Editing a minibinder against a bacterial DUF3830 family protein

The starting design is a 64-residue minibinder that rests its second and third strands and its helix against the target, a bacterial DUF3830 family protein.

Starting design: MKIYSDIFRAIDGRLIAEIYLQPENGRLVLVYRIEVKNREEAEELARGIKEVVPKAKIIFRILR

Target: MTSADGWWFQREWSDFRRGSTHVRVRWPGGEAVARLFDEGVPRTASGFAAALPMEVPFVHVAWSGEMLMGCETYRFGATEPENAVRLVRPGDLTWDHKFGELCVAYGDAECRLPSGPNTVVVFGAVVEGLDALARFCRERRFAGVGALRFEPIGERGRRA

Folding the sequences together gives this model.
Amino acid sequence: MTSADGWWFQREWSDFRRGSTHVRVRWPGGEAVARLFDEGVPRTASGFAAALPMEVPFVHVAWSGEMLMGCETYRFGATEPENAVRLVRPGDLTWDHKFGELCVAYGDAECRLPSGPNTVVVFGAVVEGLDALARFCRERRFAGVGALRFEPIGERGRRA
Amino acid sequence: MKIYSDIFRAIDGRLIAEIYLQPENGRLVLVYRIEVKNREEAEELARGIKEVVPKAKIIFRILR
């Protein structure tokens, strides 16, 4: 077996980003759509989906760049990290199992602890409307972002 | 839920506000560290966060 056949870093980066459940993200004056990685990160993604609809008050974590943090402790029934990673992408929905921290990266961001880099579960990503979400967040960077409402719209809905 | 607004003067003379959020069952999280012109700017930032979490108690501290 050669290293090309088993590109371990490529598999680690992208393999967990599998899923088909979509959710709506709403704020005053706009909305976006996120896709949950319920195939690659099933416990966290499914736990999050089962908690919907959910209204999450967010503030910026300016220390991490363009990232929001929910103001409460969030667990979704999950207790362990799944495929925890260090690098996030704009639009990522993240969860830190250690502290129950729910975050949204709306632009360039880095997850950090006071001791250094952190790892988090990336369980979904905004796939439509990220620019509008980012504009809303940037306009409120030093005044508190407010609540984002997450609602089901998933492709797992029943057909009549 | 608590919001801490710590204001202190750095060694280089800058006035710094550090804003922390502490969820009831969570850790104390530094959410902002920013240079401010005066105490009023730090207070405004903390109050902006309280608009998001109206039940939070804001604790203002002037350090040193």

The binder's third strand runs along target residues Val59 to Trp63, forming a backbone hydrogen bond with Ala62. On that strand, Arg27 pairs with target Glu101, and Tyr32 reaches target Arg141 and Phe142. Leu21 and Pro23 on the second strand meet target Cys71 and Glu72, respectively, while the helix contributes Leu45, Ile49 and Val52.

Every verdict on binding comes from a computed assessment of a predicted structure, and nothing is measured. Each mutant is compared with the parent, the best design so far, and only improvements are carried forward.

1. What does L21N do on the second strand? Result: It is disfavored by the calculation. Leu21 lies against target Val59 and Cys71, whereas the mutant cannot be placed reliably. A polar amide probably suits this nonpolar patch poorly.

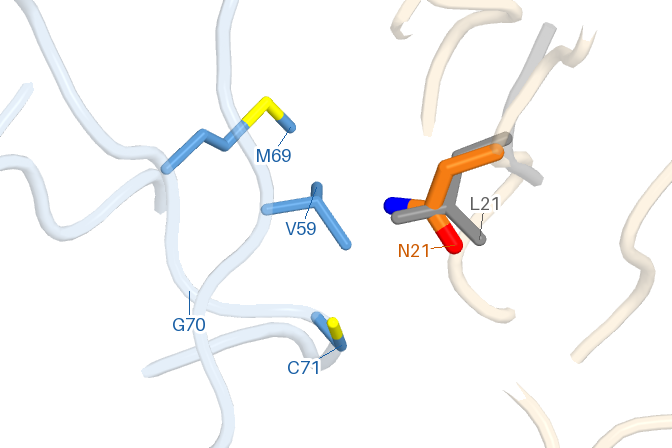
L21N beside target Val59 and Cys71, with the old side chain gray, the new one orange and target residues blue. Dashes in these pictures mark polar contacts in a single prediction; the text goes by what most predictions agree on, which may be fewer bonds.

2. How does P23K fare further along that strand? Result: The modelled interface improves greatly, and this mutant becomes the parent. Proline touches only target Glu72. Lysine also reaches target Met69 and Cys71, hydrogen-bonds to the backbone of Gly70 and Glu72, and forms a salt bridge with Glu101. Its long carbon chain and charged tip appear to match a site with both nonpolar and acidic groups. Meanwhile, the backbone bond to target Ala62 shifts from binder Val31 to Leu30.

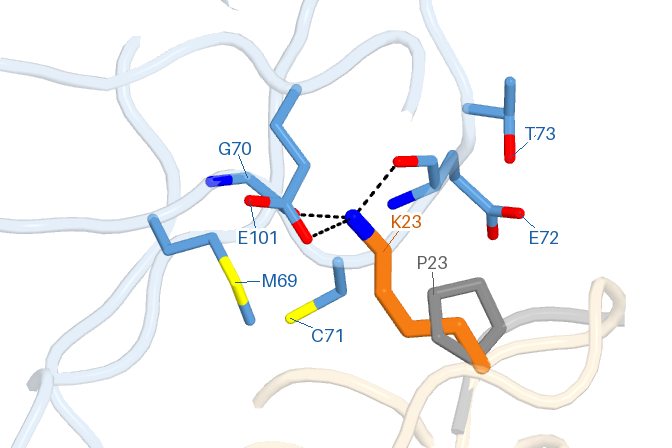
P23K with target Met69, Gly70, Cys71, Glu72 and Glu101.

3. What follows from R27P on the third strand? Result: The predicted effect is strongly negative. Arginine leans on target Phe99 and pairs with Glu101, while proline keeps no lasting contact. Binder Lys23 loses its own bridge to Glu101, so the cost may extend beyond the edited residue.

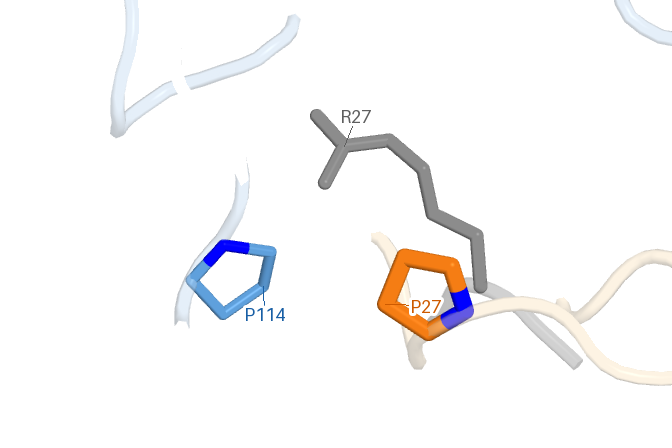
R27P near target Pro114, with the parent laid onto the mutant's pose.

4. How does I49H affect the helix's fit? Result: It is expected to hurt. Isoleucine only grazes target Val59 and Gly144. Histidine presses against target Ala143 and Gly144, but binder Tyr32 lets go of target Arg141, and binder Val52 leaves target Pro57. The ring may nudge its neighbors out of place.

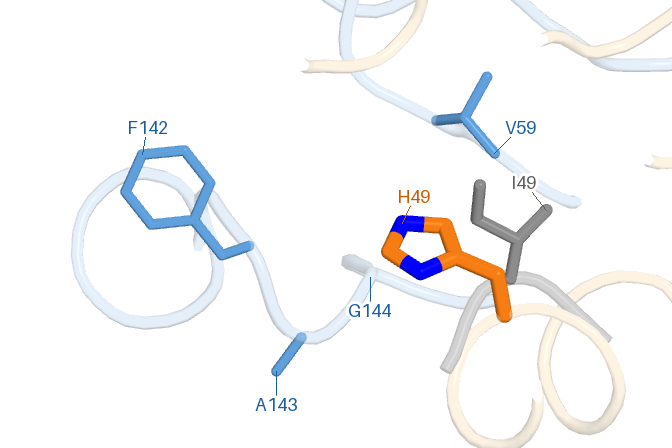
I49H with target Val59, Ala143 and Gly144.

5. What does M1Q change at the binder's amino terminus? Result: It is computed to be highly unfavorable. In the parent, Met1 rests on target Cys71, and with glutamine no dependable pose emerges. Losing nonpolar cover there is a plausible but uncertain cause.

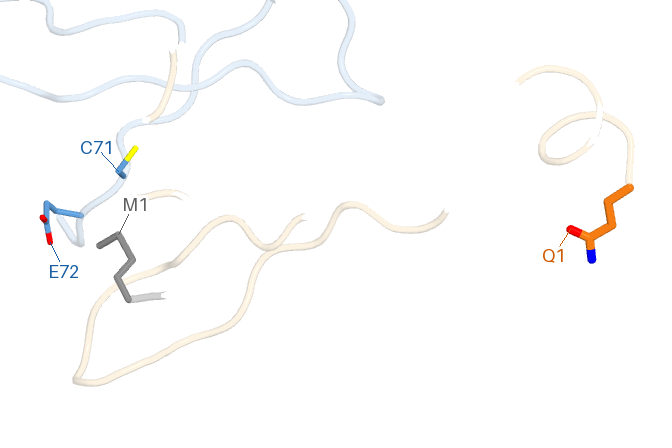
M1Q near target Cys71 and Glu72, with the mutant laid onto the parent's pose.

6. What happens with V52D in the helix? Result: The modelled interface deteriorates sharply. Valine nestles against target Pro57, Gly144, Val145 and Gly146. Aspartate keeps only Gly146, and a new hydrogen bond to that backbone apparently cannot repay the lost packing and the charge placed on a nonpolar surface.

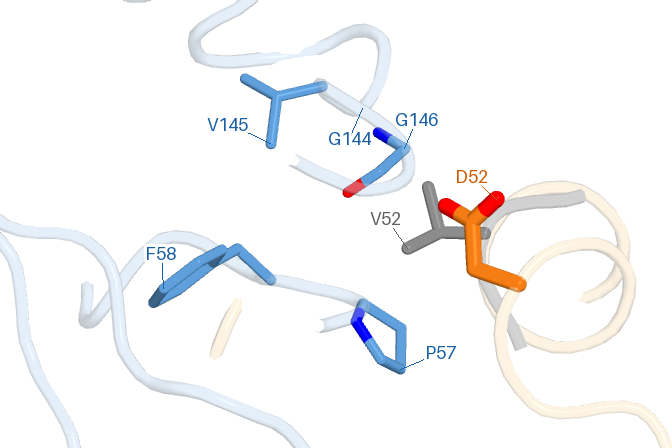
V52D with target Pro57 and Gly144 through Gly146.

7. How does G48K fare one helical turn earlier? Result: The prediction is essentially unchanged. Glycine skims target Ala143 and Gly144, and lysine settles against Ala143. There seems to be room for a side chain but little to gain, and Gly48 stays.

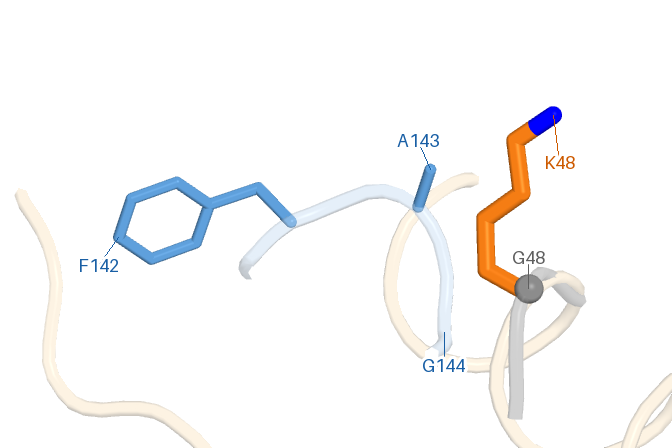
G48K with target Phe142, Ala143 and Gly144.

8. What is the effect of I49F? Result: The calculation strongly disfavors it. Phenylalanine turns isoleucine's light touch into fuller contact with target Val59, Gly144 and Val145, yet binder Lys23 loses target Met69, Gly70 and Cys71. As with histidine, a ring here seems to gain local contact at the expense of the wider fit.

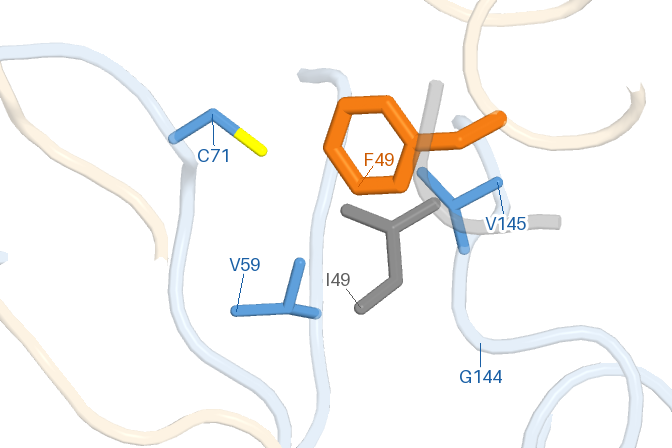
I49F with target Val59, Cys71, Gly144 and Val145.

9. What does V29Q do on the third strand? Result: It is expected to hurt considerably. Glutamine meets target Val61 and Met69 just as valine does, and binder Asn25 gains a hydrogen bond to target Thr73. The contacts do not explain the loss, though the longer side chain may fit poorly.

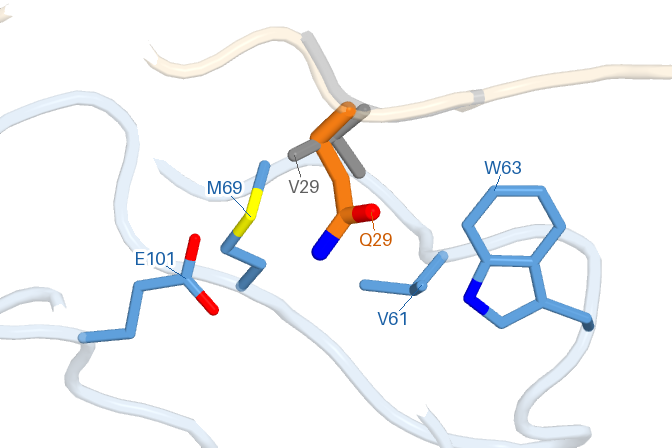
V29Q with target Val61, Trp63 and Met69.

10. How does the interface respond to Y32V? Result: The edit is computed to be very unfavorable. Tyrosine lies against target Arg141 and Phe142 and hydrogen-bonds to the Arg141 backbone, while valine scarcely reaches either. Binder Leu30 also loses its backbone bond to target Ala62, suggesting that tyrosine helps seat the strand.

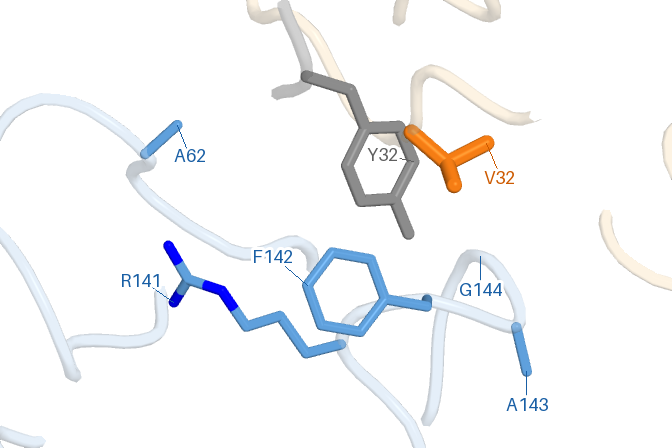
Y32V with target Ala62, Arg141 and Phe142.

11. What is the effect of V29T? Result: It is favored by the calculation and joins P23K in the parent. Threonine keeps target Met69 and gives up Val61. Binder Val31 regains its backbone bond to target Ala62, and binder Tyr32 picks up target His60. Given the glutamine result, a polar group seems acceptable here on a short, branched side chain, which may let the strand settle better.

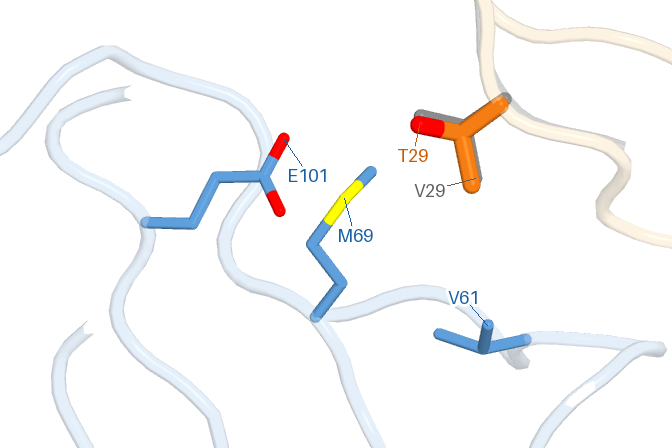
V29T with target Val61, Met69 and Glu101.

12. How does Y32N fare? Result: The predicted effect is large and negative. Asparagine preserves the hydrogen bond to the target Arg141 backbone but loses tyrosine's packing against His60, Arg141 and Phe142. That bond alone is apparently insufficient.

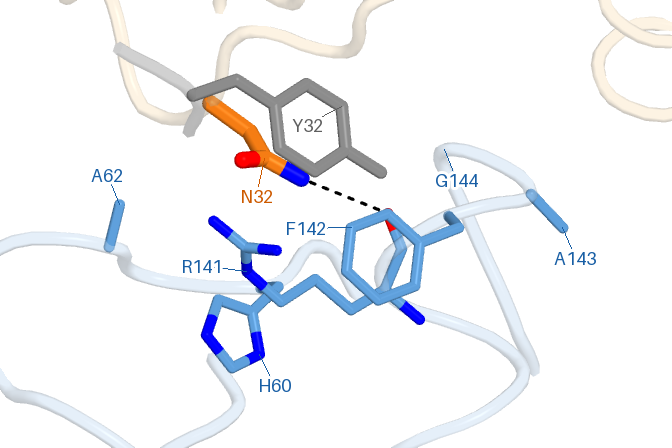
Y32N with target His60, Arg141 and Phe142.

13. What follows from L30F on the third strand? Result: The modelled interface deteriorates markedly. Like leucine, phenylalanine touches target Ala62 and Trp63 and bonds to the Ala62 backbone. However, binder Val31 and Tyr32 lose target His60, and the tyrosine's hydrogen bond moves from target Arg141 to Phe142. The added bulk may displace the strand.

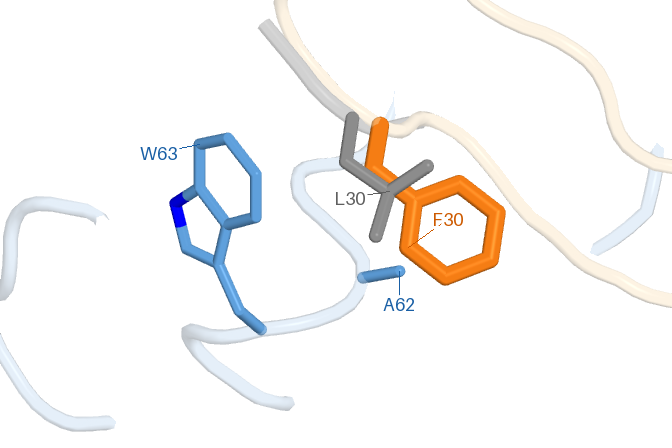
L30F with target Ala62 and Trp63.

14. What does K55Y do in the loop after the helix? Result: It is computed to be about neutral, so Lys55 stays. A salt bridge with target Glu72 gives way to a hydrogen bond and packing with the same residue, seemingly an even trade.

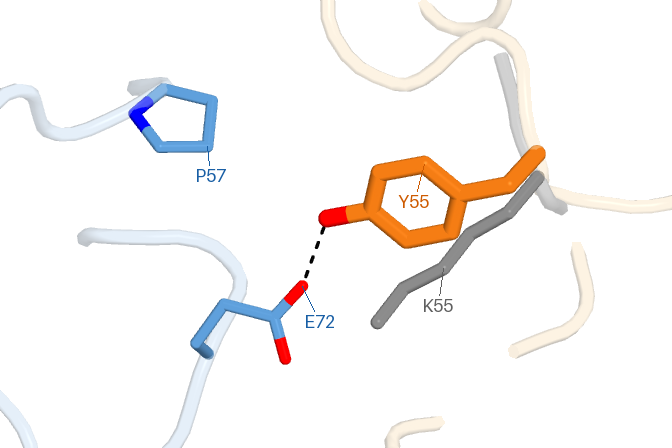
K55Y with target Pro57 and Glu72.

15. How does L28V fare on the third strand? Result: The calculation shows no real preference, and Leu28 remains. Leucine has no persistent target partner and valine merely brushes target Trp63, consistent with a peripheral position.

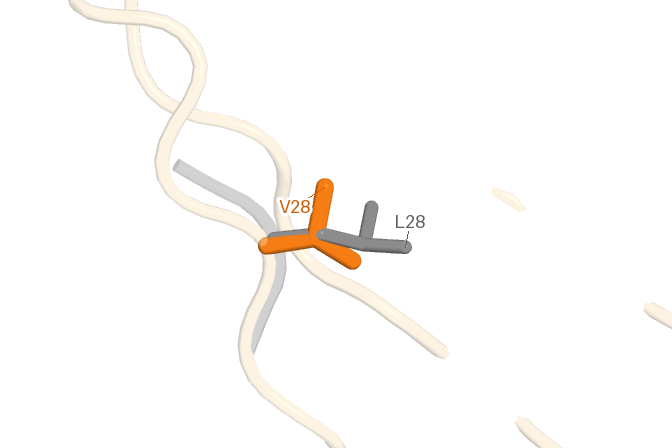
L28V, with no target residue close enough to be drawn.

16. What does R27P do with Thr29 in the parent? Result: It is again heavily disfavored by the calculation. Proline now touches target Phe99 and Pro114, but arginine's salt bridge to Glu101 is gone, as are binder contacts with target His60. Proline's restricted backbone may also distort the strand.

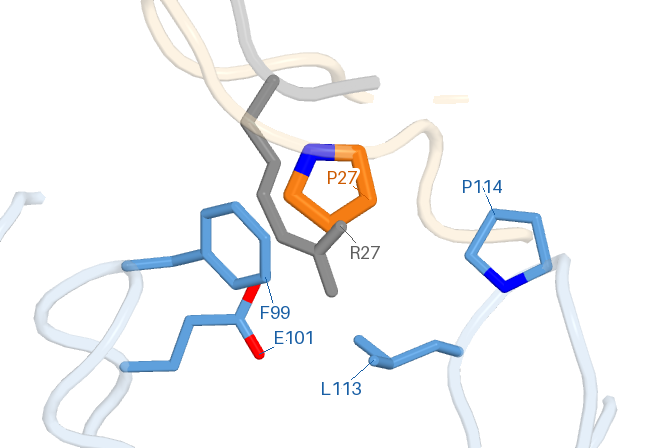
R27P with target Phe99, Glu101 and Pro114.

17. What does G48K do in this parent? Result: The predicted effect is again negligible, and the edit is not kept. Lysine firms up glycine's faint contact with target Ala143, while binder Val52 slips off target Val145.

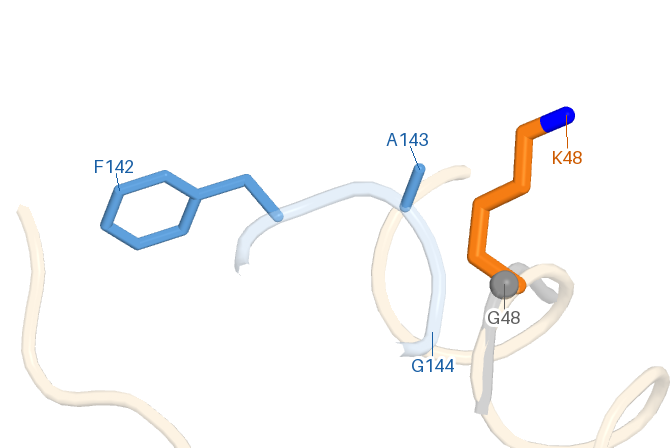
G48K beside target Phe142 through Gly144.

18. What happens with Y32K? Result: It is expected to hurt substantially. Lysine retains the bond to the target Arg141 backbone and touches Phe142, but misses His60. Binder Val31 also loses target His60 and its bond to Ala62. Together with valine and asparagine, this points to a need for the aromatic ring.

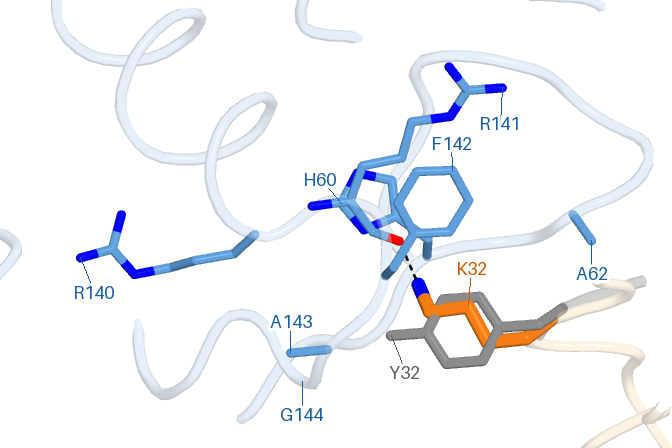
Y32K with target His60, Ala62, Arg141 and Phe142.

19. How does V31M fare on the third strand? Result: It is computed to be strongly unfavorable. Methionine keeps target Val59 and the backbone bond to Ala62 but loses His60. That small change hardly explains the drop, though valine's compact, strand-favoring shape may matter.

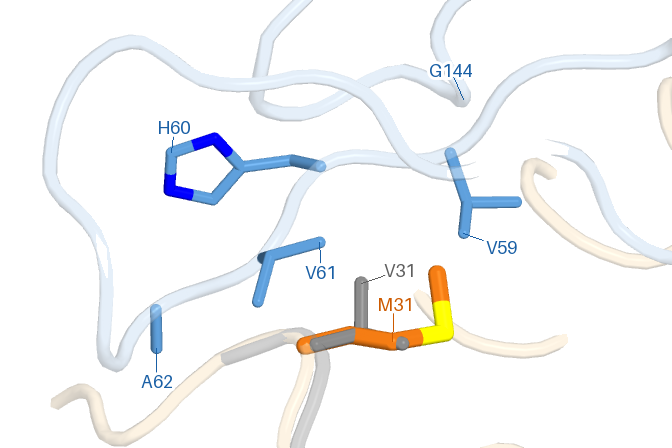
V31M with target Val59, His60 and Ala62.

The best design carries P23K and V29T. Its interface is confidently modelled, and the calculation favors it by far over the start.

Final design: MKIYSDIFRAIDGRLIAEIYLQKENGRLTLVYRIEVKNREEAEELARGIKEVVPKAKIIFRILR

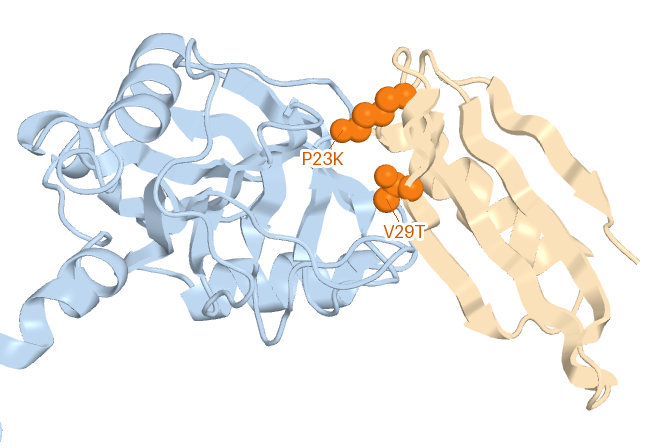
The final complex, with the target pale blue, the binder pale orange and the P23K and V29T side chains as orange spheres.

The predictions favor a binder strand that pairs with the backbone of target Ala62 and carries closely fitted side chains: Thr29 against target Met69, Leu30 against Trp63, Val31 against Val59 and His60, and aromatic Tyr32 across His60, Arg141 and Phe142. They also favor long, positive side chains near the target's acidic groups, with binder Lys23 bonding to the Gly70 and Glu72 backbone and binder Arg27 pairing with Glu101.

Around this core, the calculation prefers nonpolar binder residues: Met1 and Leu21 at target Cys71, and Val52 at target Pro57 and Gly144 through Gly146. Binder positions 28, 48 and 55 tolerate the edits tried. The predictions argue against polar replacements at binder positions 1, 21 and 52, proline at 27, longer or bulkier side chains at 29 through 31, a ring at 49, and loss of the ring at 32.